# Designing a minibinder for molybdopterin synthase

The target is bacterial molybdopterin synthase catalytic subunit 1.

Target sequence: MEPLVDVRETPLSLDEVYDAVTDPTAGGIVLFVGTVRDHDGGKGVTALGYESHPTAVARLRAVVDEVAREPGVVRLAAVHRTGELRIGDRAVVVAVSAAHRAEAFAACRLLIDRLKDEVPIWKHQEFVDGEAVWV

Starting minibinder, 87 residues: DDNYKYGTATVRLFDEDGNKIAKFEVDIRWSKDKDWEVTITDRSLKGVERIVLRVKSDGTIKARLEQSKDSDDDYWVKVSKNDDDDF

The target's site includes a hydrophobic patch around F32, G34 and V92, a helix carrying K116 and D117, and neighbouring loops.

Every structure here is computed, and every gain, loss or neutral effect is an estimate rather than a measurement. Each mutant is made from the best design so far and compared with it. All changes are in the binder, and target residues are labelled as such.

## 1. Y75E

Loop residue Y75 has no steady contact with the target. Would you estimate that Y75E strengthens, weakens or preserves binding?

Result: Preserves it, by this estimate. The binder shifts its pose, but E75 also finds no lasting partner. The change is not kept.

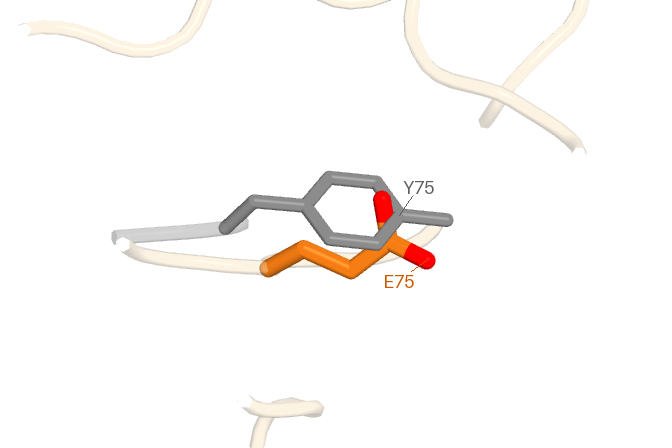
Y75E, with the old side chain gray and the new one orange; target residues, blue in close-ups, are too distant to appear here. Dashes in these pictures mark polar contacts in a single prediction; the text counts only contacts that most of the models share.

## 2. Y75H, K81Y and D86H

Y75 and K81, in strand 6, lack steady target contacts. D86, in the tail loop, rests against target V36 and K123, hydrogen-bonds to target R37, H39 and Y50, and forms a salt bridge with target K123. Do Y75H, K81Y and D86H together give the target a stronger partner?

Result: No, a weaker one is predicted, and it has no reliable pose. Loss of the aspartate's network is a plausible cause, though this mutant cannot separate the three changes. All are dropped.

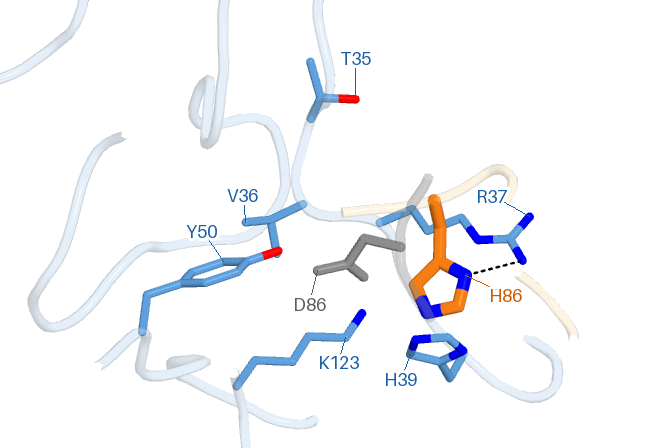
D86H beside target T35, V36, R37, H39, Y50 and K123.

## 3. F87M

The terminal F87 sits against target F32, G34, V92 and K116, and its backbone hydrogen-bonds to that lysine. If the binder acquires F87M, which way does binding move?

Result: Sharply downward, by prediction. The mutant cannot be placed with confidence. A flexible methionine may fill this hydrophobic patch less well than a flat ring, and F87 stays.

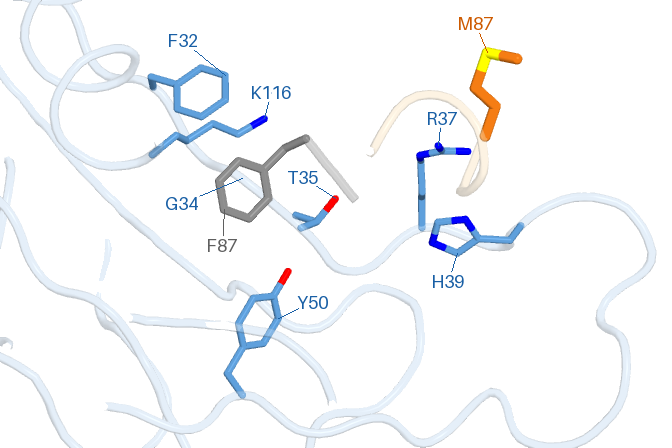
F87M laid onto the earlier pose, near target F32, G34, Y50 and K116.

## 4. I61V

I61, in strand 5, only grazes target V133. What is your estimate for I61V: stronger, weaker or unchanged binding?

Result: About unchanged, by this estimate. The shorter valine has no steady target contact, suggesting that the original touch matters little. I61 stays.

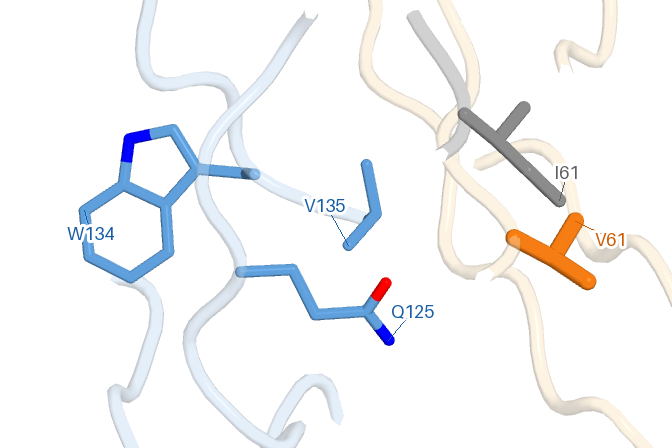
I61V near target Q125, W134 and V135.

## 5. D86R

The tail's D86 pairs with target K123 and hydrogen-bonds to target R37, H39 and Y50. Does D86R make the binder a stronger partner?

Result: No, a weaker one in the prediction, with an uncertain pose. Arginine is long and positive, so it probably suits neither the spacing nor the charge of this site. It is dropped.

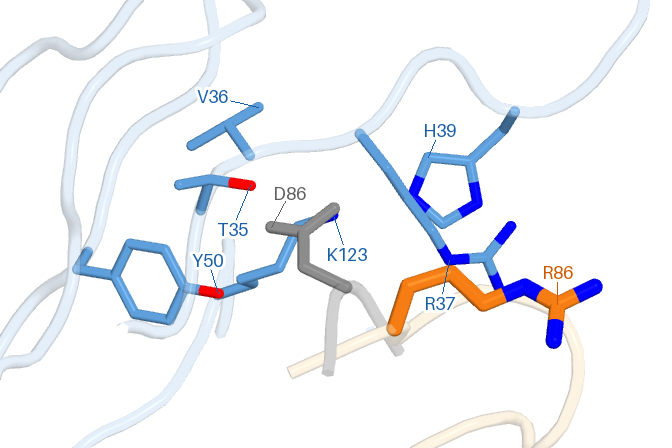
D86R laid onto the earlier pose, near target R37, H39, Y50 and K123.

## 6. D17S

Loop residue D17 brushes target T55 and R59. With D17S, in which direction would binding move?

Result: Probably nowhere; the prediction stays flat. Serine brushes the same residues. Elsewhere, binder T60 meets target V133 and binder D84 meets target V135, without evident benefit. D17 stays.

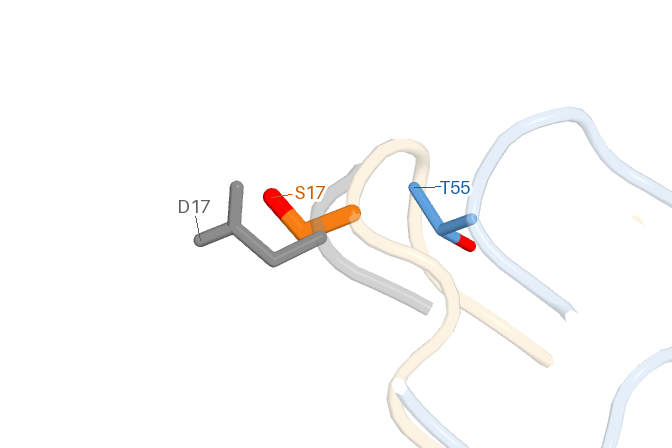
D17S beside target T55.

## 7. A63V

A63, in strand 5, makes no lasting target contact. Do you expect A63V to strengthen, weaken or preserve binding?

Result: Preserve it, by this estimate. Valine does not engage the target either, which probably explains the tie. It is not kept.

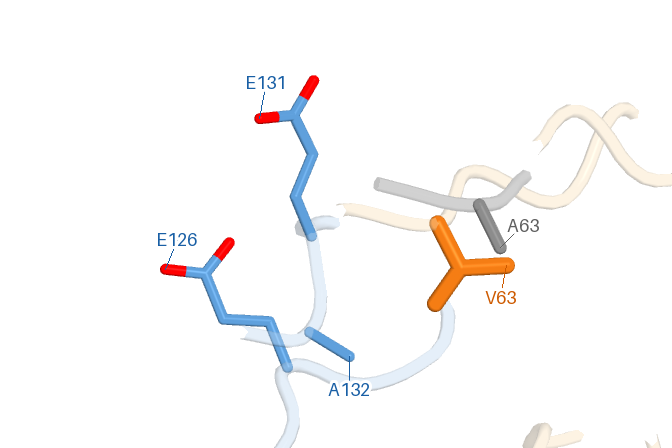
A63V near target E126, E131 and A132.

## 8. N19F

Loop residue N19 hydrogen-bonds to target R59. Does N19F give the target a stronger partner?

Result: Yes, a stronger partner is predicted. F19 lies against target R59, and the backbone of binder D17 gains a hydrogen bond to that arginine. An aromatic ring suits arginine's long chain and flat charged end, so the loop plausibly adds packing while retaining a polar link. N19F is carried forward.

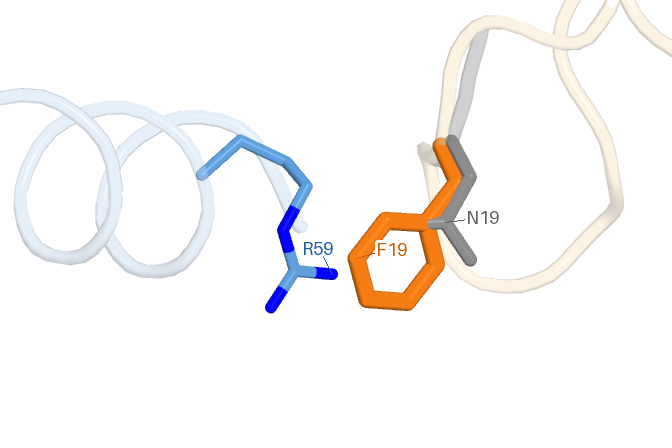
N19F beside target R59.

## 9. A63L

A63 in strand 5 still has no steady partner on the target. Suppose the best design so far acquires A63L: where does binding go?

Result: It stays level, by prediction. Leucine just reaches target A132, and the backbone of binder D17 gains a hydrogen bond to target T55. As with valine, extra bulk seems tolerated but unhelpful. A63 stays.

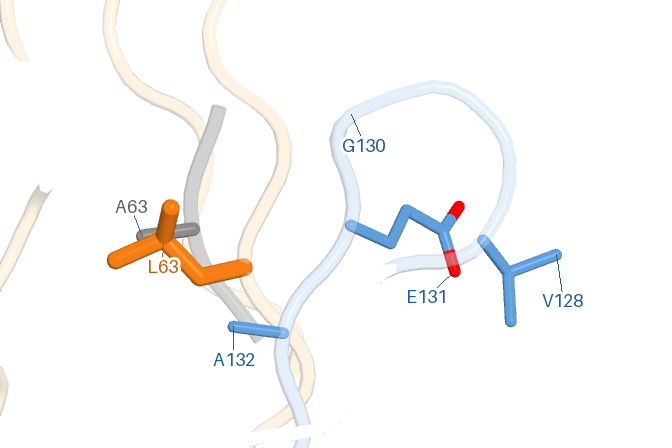
A63L near target V128, G130, E131 and A132.

## 10. D83G

D83, in the tail, hydrogen-bonds through its backbone to target R37. Would you estimate that D83G strengthens, weakens or preserves binding?

Result: Strengthens, by this estimate. G83 keeps the bond, and the backbone of binder D17 gains one to target T55. The local contacts do not explain the gain; glycine may ease the tail's bend or reduce crowding among its negative charges. D83G is carried forward with N19F.

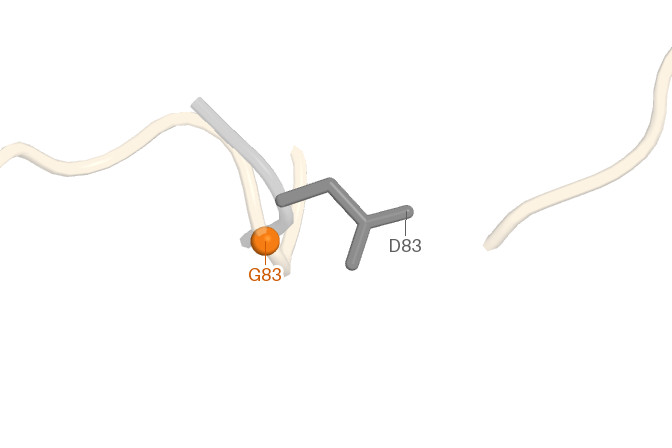
D83G, with no target residue close enough to draw.

## 11. E37L, R54E and K62A

E37 in strand 3 and R54 in strand 4 lack steady target contacts, while K62 in strand 5 grazes target E131. Do E37L, R54E and K62A make a stronger partner?

Result: No, a far weaker one is predicted. None of the new residues engages the target steadily. In the tail, G83 and D85 lose backbone hydrogen bonds to target R37, and binder D84 loses one to target H39. The harm may therefore be indirect, and no single change can be blamed. The mutant is dropped.

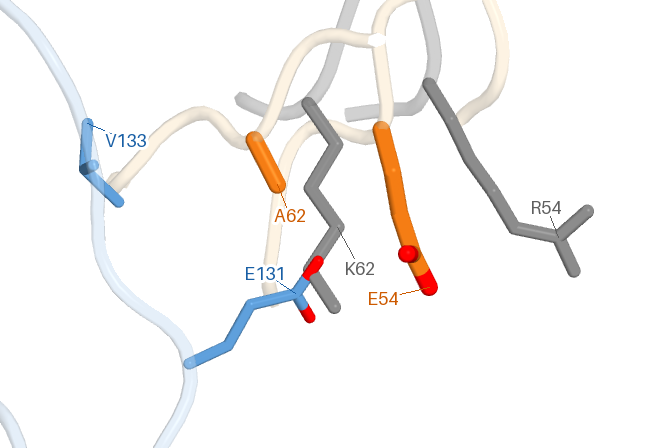
K62A and R54E near target E131 and V133.

## 12. R12N, T60L and F87I

R12, in strand 1, holds target D117 through a salt bridge, packing and a hydrogen bond. Binder T60, in strand 5, touches target F127 and V133, while binder F87 occupies the hydrophobic patch. Which way do R12N, T60L and F87I move binding?

Result: Steeply downward, by prediction, leaving no trustworthy pose. Asparagine cannot form the salt bridge and isoleucine lacks the ring, but each change's share of the loss is unknown. None is kept.

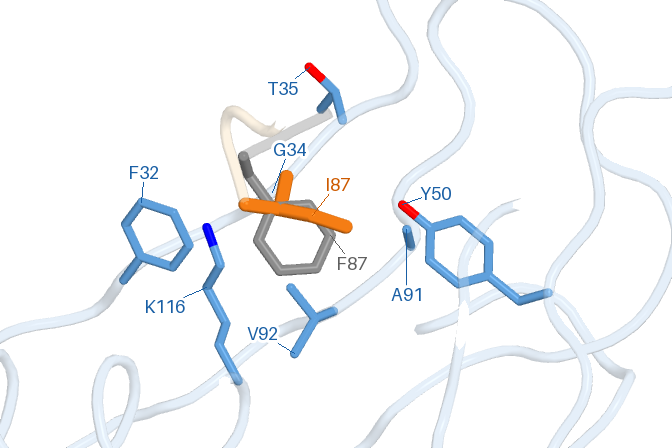
F87I near target F32, G34, Y50, A91, V92 and K116.

## 13. F14R

F14, in strand 1, rests on target P120. Is F14R likely to strengthen, weaken or preserve binding?

Result: Weaken it greatly, by this estimate. R14 still touches target P120 and adds hydrogen bonds to the backbone of target D117 and E118. However, binder R12 loses its packing against target D117, and binder K78 loses its bonds to the backbone of target K116 and I121. Another positive side chain may unsettle these basic residues, costing more than its new bonds repay. F14 stays.

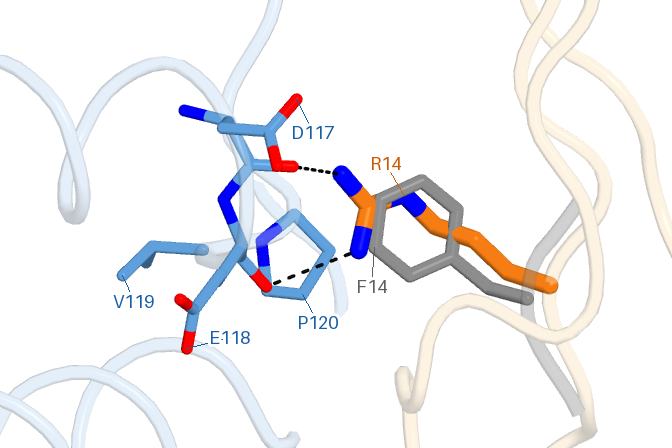
F14R beside target D117, E118, V119 and P120.

## 14. D86A

D86 ties the tail to target V36, R37, H39, Y50 and K123. Does D86A offer the target a stronger partner?

Result: No, a weaker one, as computed. Alanine only leans on target R37, and the pose shifts. Binder F14 gains packing and binder D84 trades its backbone bond to target H39 for one to target R37, but binder G83 and D85 lose theirs. Since both a small neutral residue and a large positive one fare worse, aspartate's charge and hydrogen bonds probably matter. D86 stays.

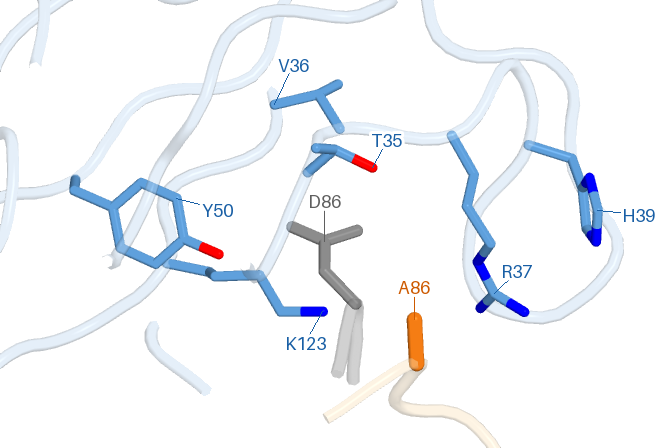
D86A near target V36, R37, H39, Y50 and K123.

## 15. D85L

The tail's D85 forms a salt bridge with target K116, and its backbone bonds to target R37. If the binder acquires D85L, where does binding go?

Result: Far downward, by prediction, with no dependable pose. Leucine cannot pair with lysine's charge, which may leave the tail poorly anchored. It is dropped.

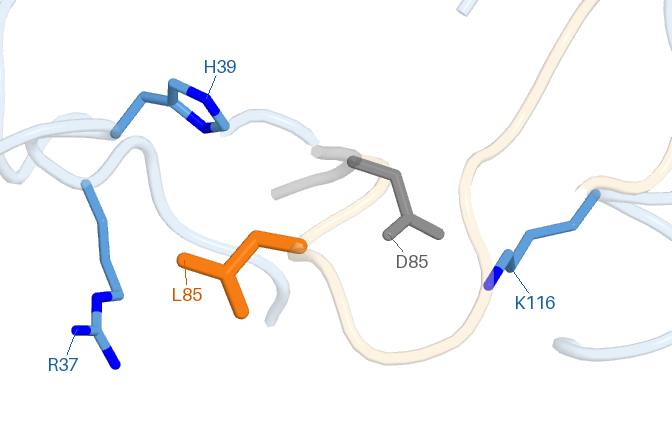
D85L near target R37, H39 and K116.

## 16. K62A, R64K and W76Y

In strand 5, K62 grazes target E131 and R64 now has no steady target contact. Binder W76, in strand 6, touches and hydrogen-bonds to target H53. Do K62A, R64K and W76Y strengthen, weaken or preserve binding?

Result: They strengthen it, by this estimate, and the pose shifts. A62 sits against target Q125 and F127. Binder K64 touches target F127 and forms a salt bridge with target D129, while binder Y76 meets target H53 and W122.

Binder F14 gains contact with target E118 and V119, and the backbone of binder E16 bonds to target H53, although binder R12, G83 and D84 lose hydrogen bonds. The smaller side chains may let the sheet settle against the target's loop. Credit belongs to the set, especially as K62A also appears in the unfavorable mutant 11. All three are carried forward.

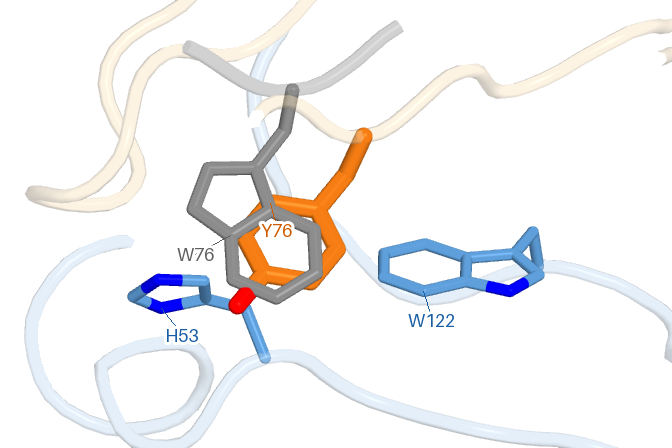
W76Y beside target H53 and W122.

## 17. R12D

R12 in strand 1 now lies against target K116 and D117, forming a salt bridge with the latter. Does R12D make a stronger partner?

Result: No, a much weaker one is predicted. D12 has no steady target contact and the pose shifts. Binder K20, G83 and D84 gain hydrogen bonds, while binder F14, D58 and K78 lose contacts. Reversing the charge probably turns attraction to target D117 into repulsion. R12 stays.

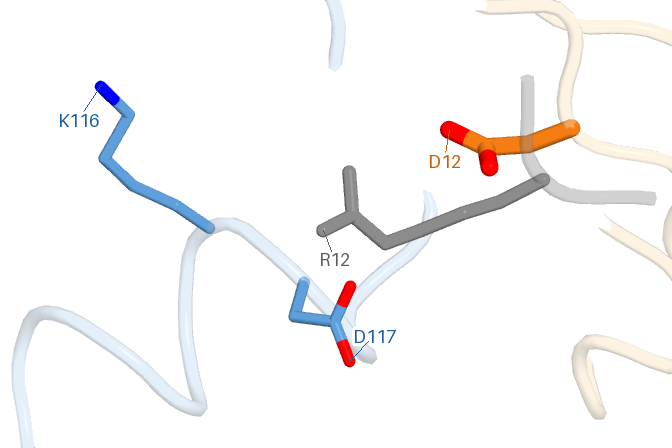
R12D near target K116 and D117.

## 18. D17Q, G18T and D58S

All three positions lie in loops. The backbone of D17 bonds to target T55, and binder G18 skims target H53, T55, R59 and P120. Binder D58 touches target G42 and bonds to the backbone of target K43. Which way do D17Q, G18T and D58S move binding?

Result: Strongly downward, as computed. The pose shifts, and none of the new residues holds a target contact. Binder E16 and I21 make new contacts, but binder K20 loses its salt bridge with target D117. Altered loop shapes could be responsible, though no change is isolated. All are dropped.

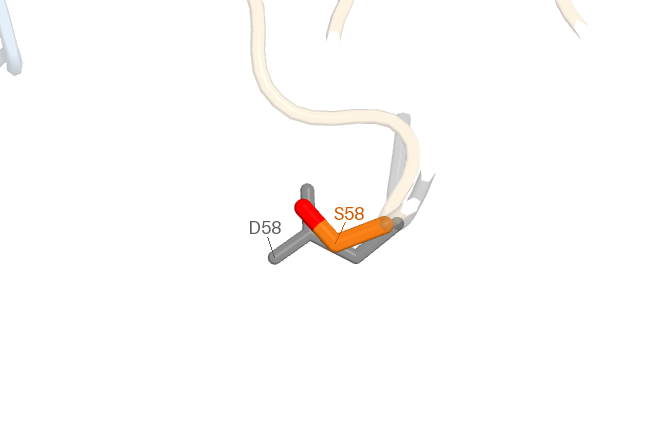
D58S, with the old binder laid onto the new pose and no target residue close enough to draw.

## 19. E37D

E37 in strand 3 now touches target A132 and pairs backbone to backbone with target V133 and V135. Would you estimate that E37D strengthens, weakens or preserves binding?

Result: Preserves it, by this estimate. D37 keeps these contacts and also touches target W134. The hydrogen bonds use the backbone, so a shorter side chain probably costs little. E37 stays.

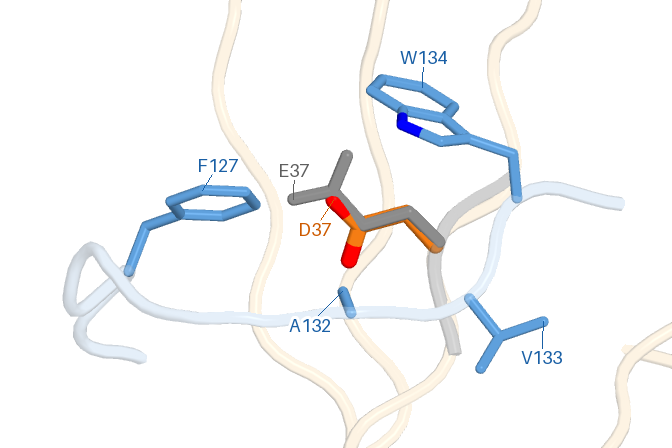
E37D near target F127, A132, V133 and W134.

## The best design

The overall best is mutant 16, carrying N19F, K62A, R64K, W76Y and D83G. It is predicted to bind far better than the start, and its interface is modelled with confidence.

Final sequence: DDNYKYGTATVRLFDEDGFKIAKFEVDIRWSKDKDWEVTITDRSLKGVERIVLRVKSDGTIAAKLEQSKDSDDDYYVKVSKNGDDDF

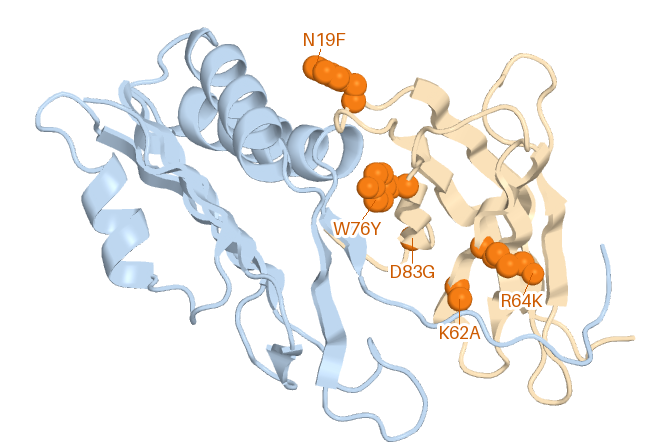
The whole final complex, with the target pale blue, the binder pale orange and side chains that differ from the start as orange spheres.

## What this target wants from a binder

The predictions favor aromatic side chains at several anchors: binder F87 on the target's F32, G34 and V92 patch, binder F14 on target P120, and binder F19 against target R59. They also favor positive charge around target D117, supplied by binder R12, K20 and K23, while binder K78 hydrogen-bonds to the nearby target backbone.

On the binder's sheet, the small A62, basic K64 and aromatic Y76 are favored as a group. In the resulting pose, binder D35 and E37 pair with the backbone of the target's terminal loop. In the tail, the predictions favor glycine at 83 and aspartate at 85 and 86, although both aspartates are tested only before the pose shifts and show no steady contacts in the final model.

The substitutions tried alone at binder positions 17, 37, 61, 63 and 75 make little predicted difference. The predictions argue against replacing the ring at 87, putting arginine at 14, reversing the charge at 12, or changing loop positions 17, 18 and 58 together as in mutant 18.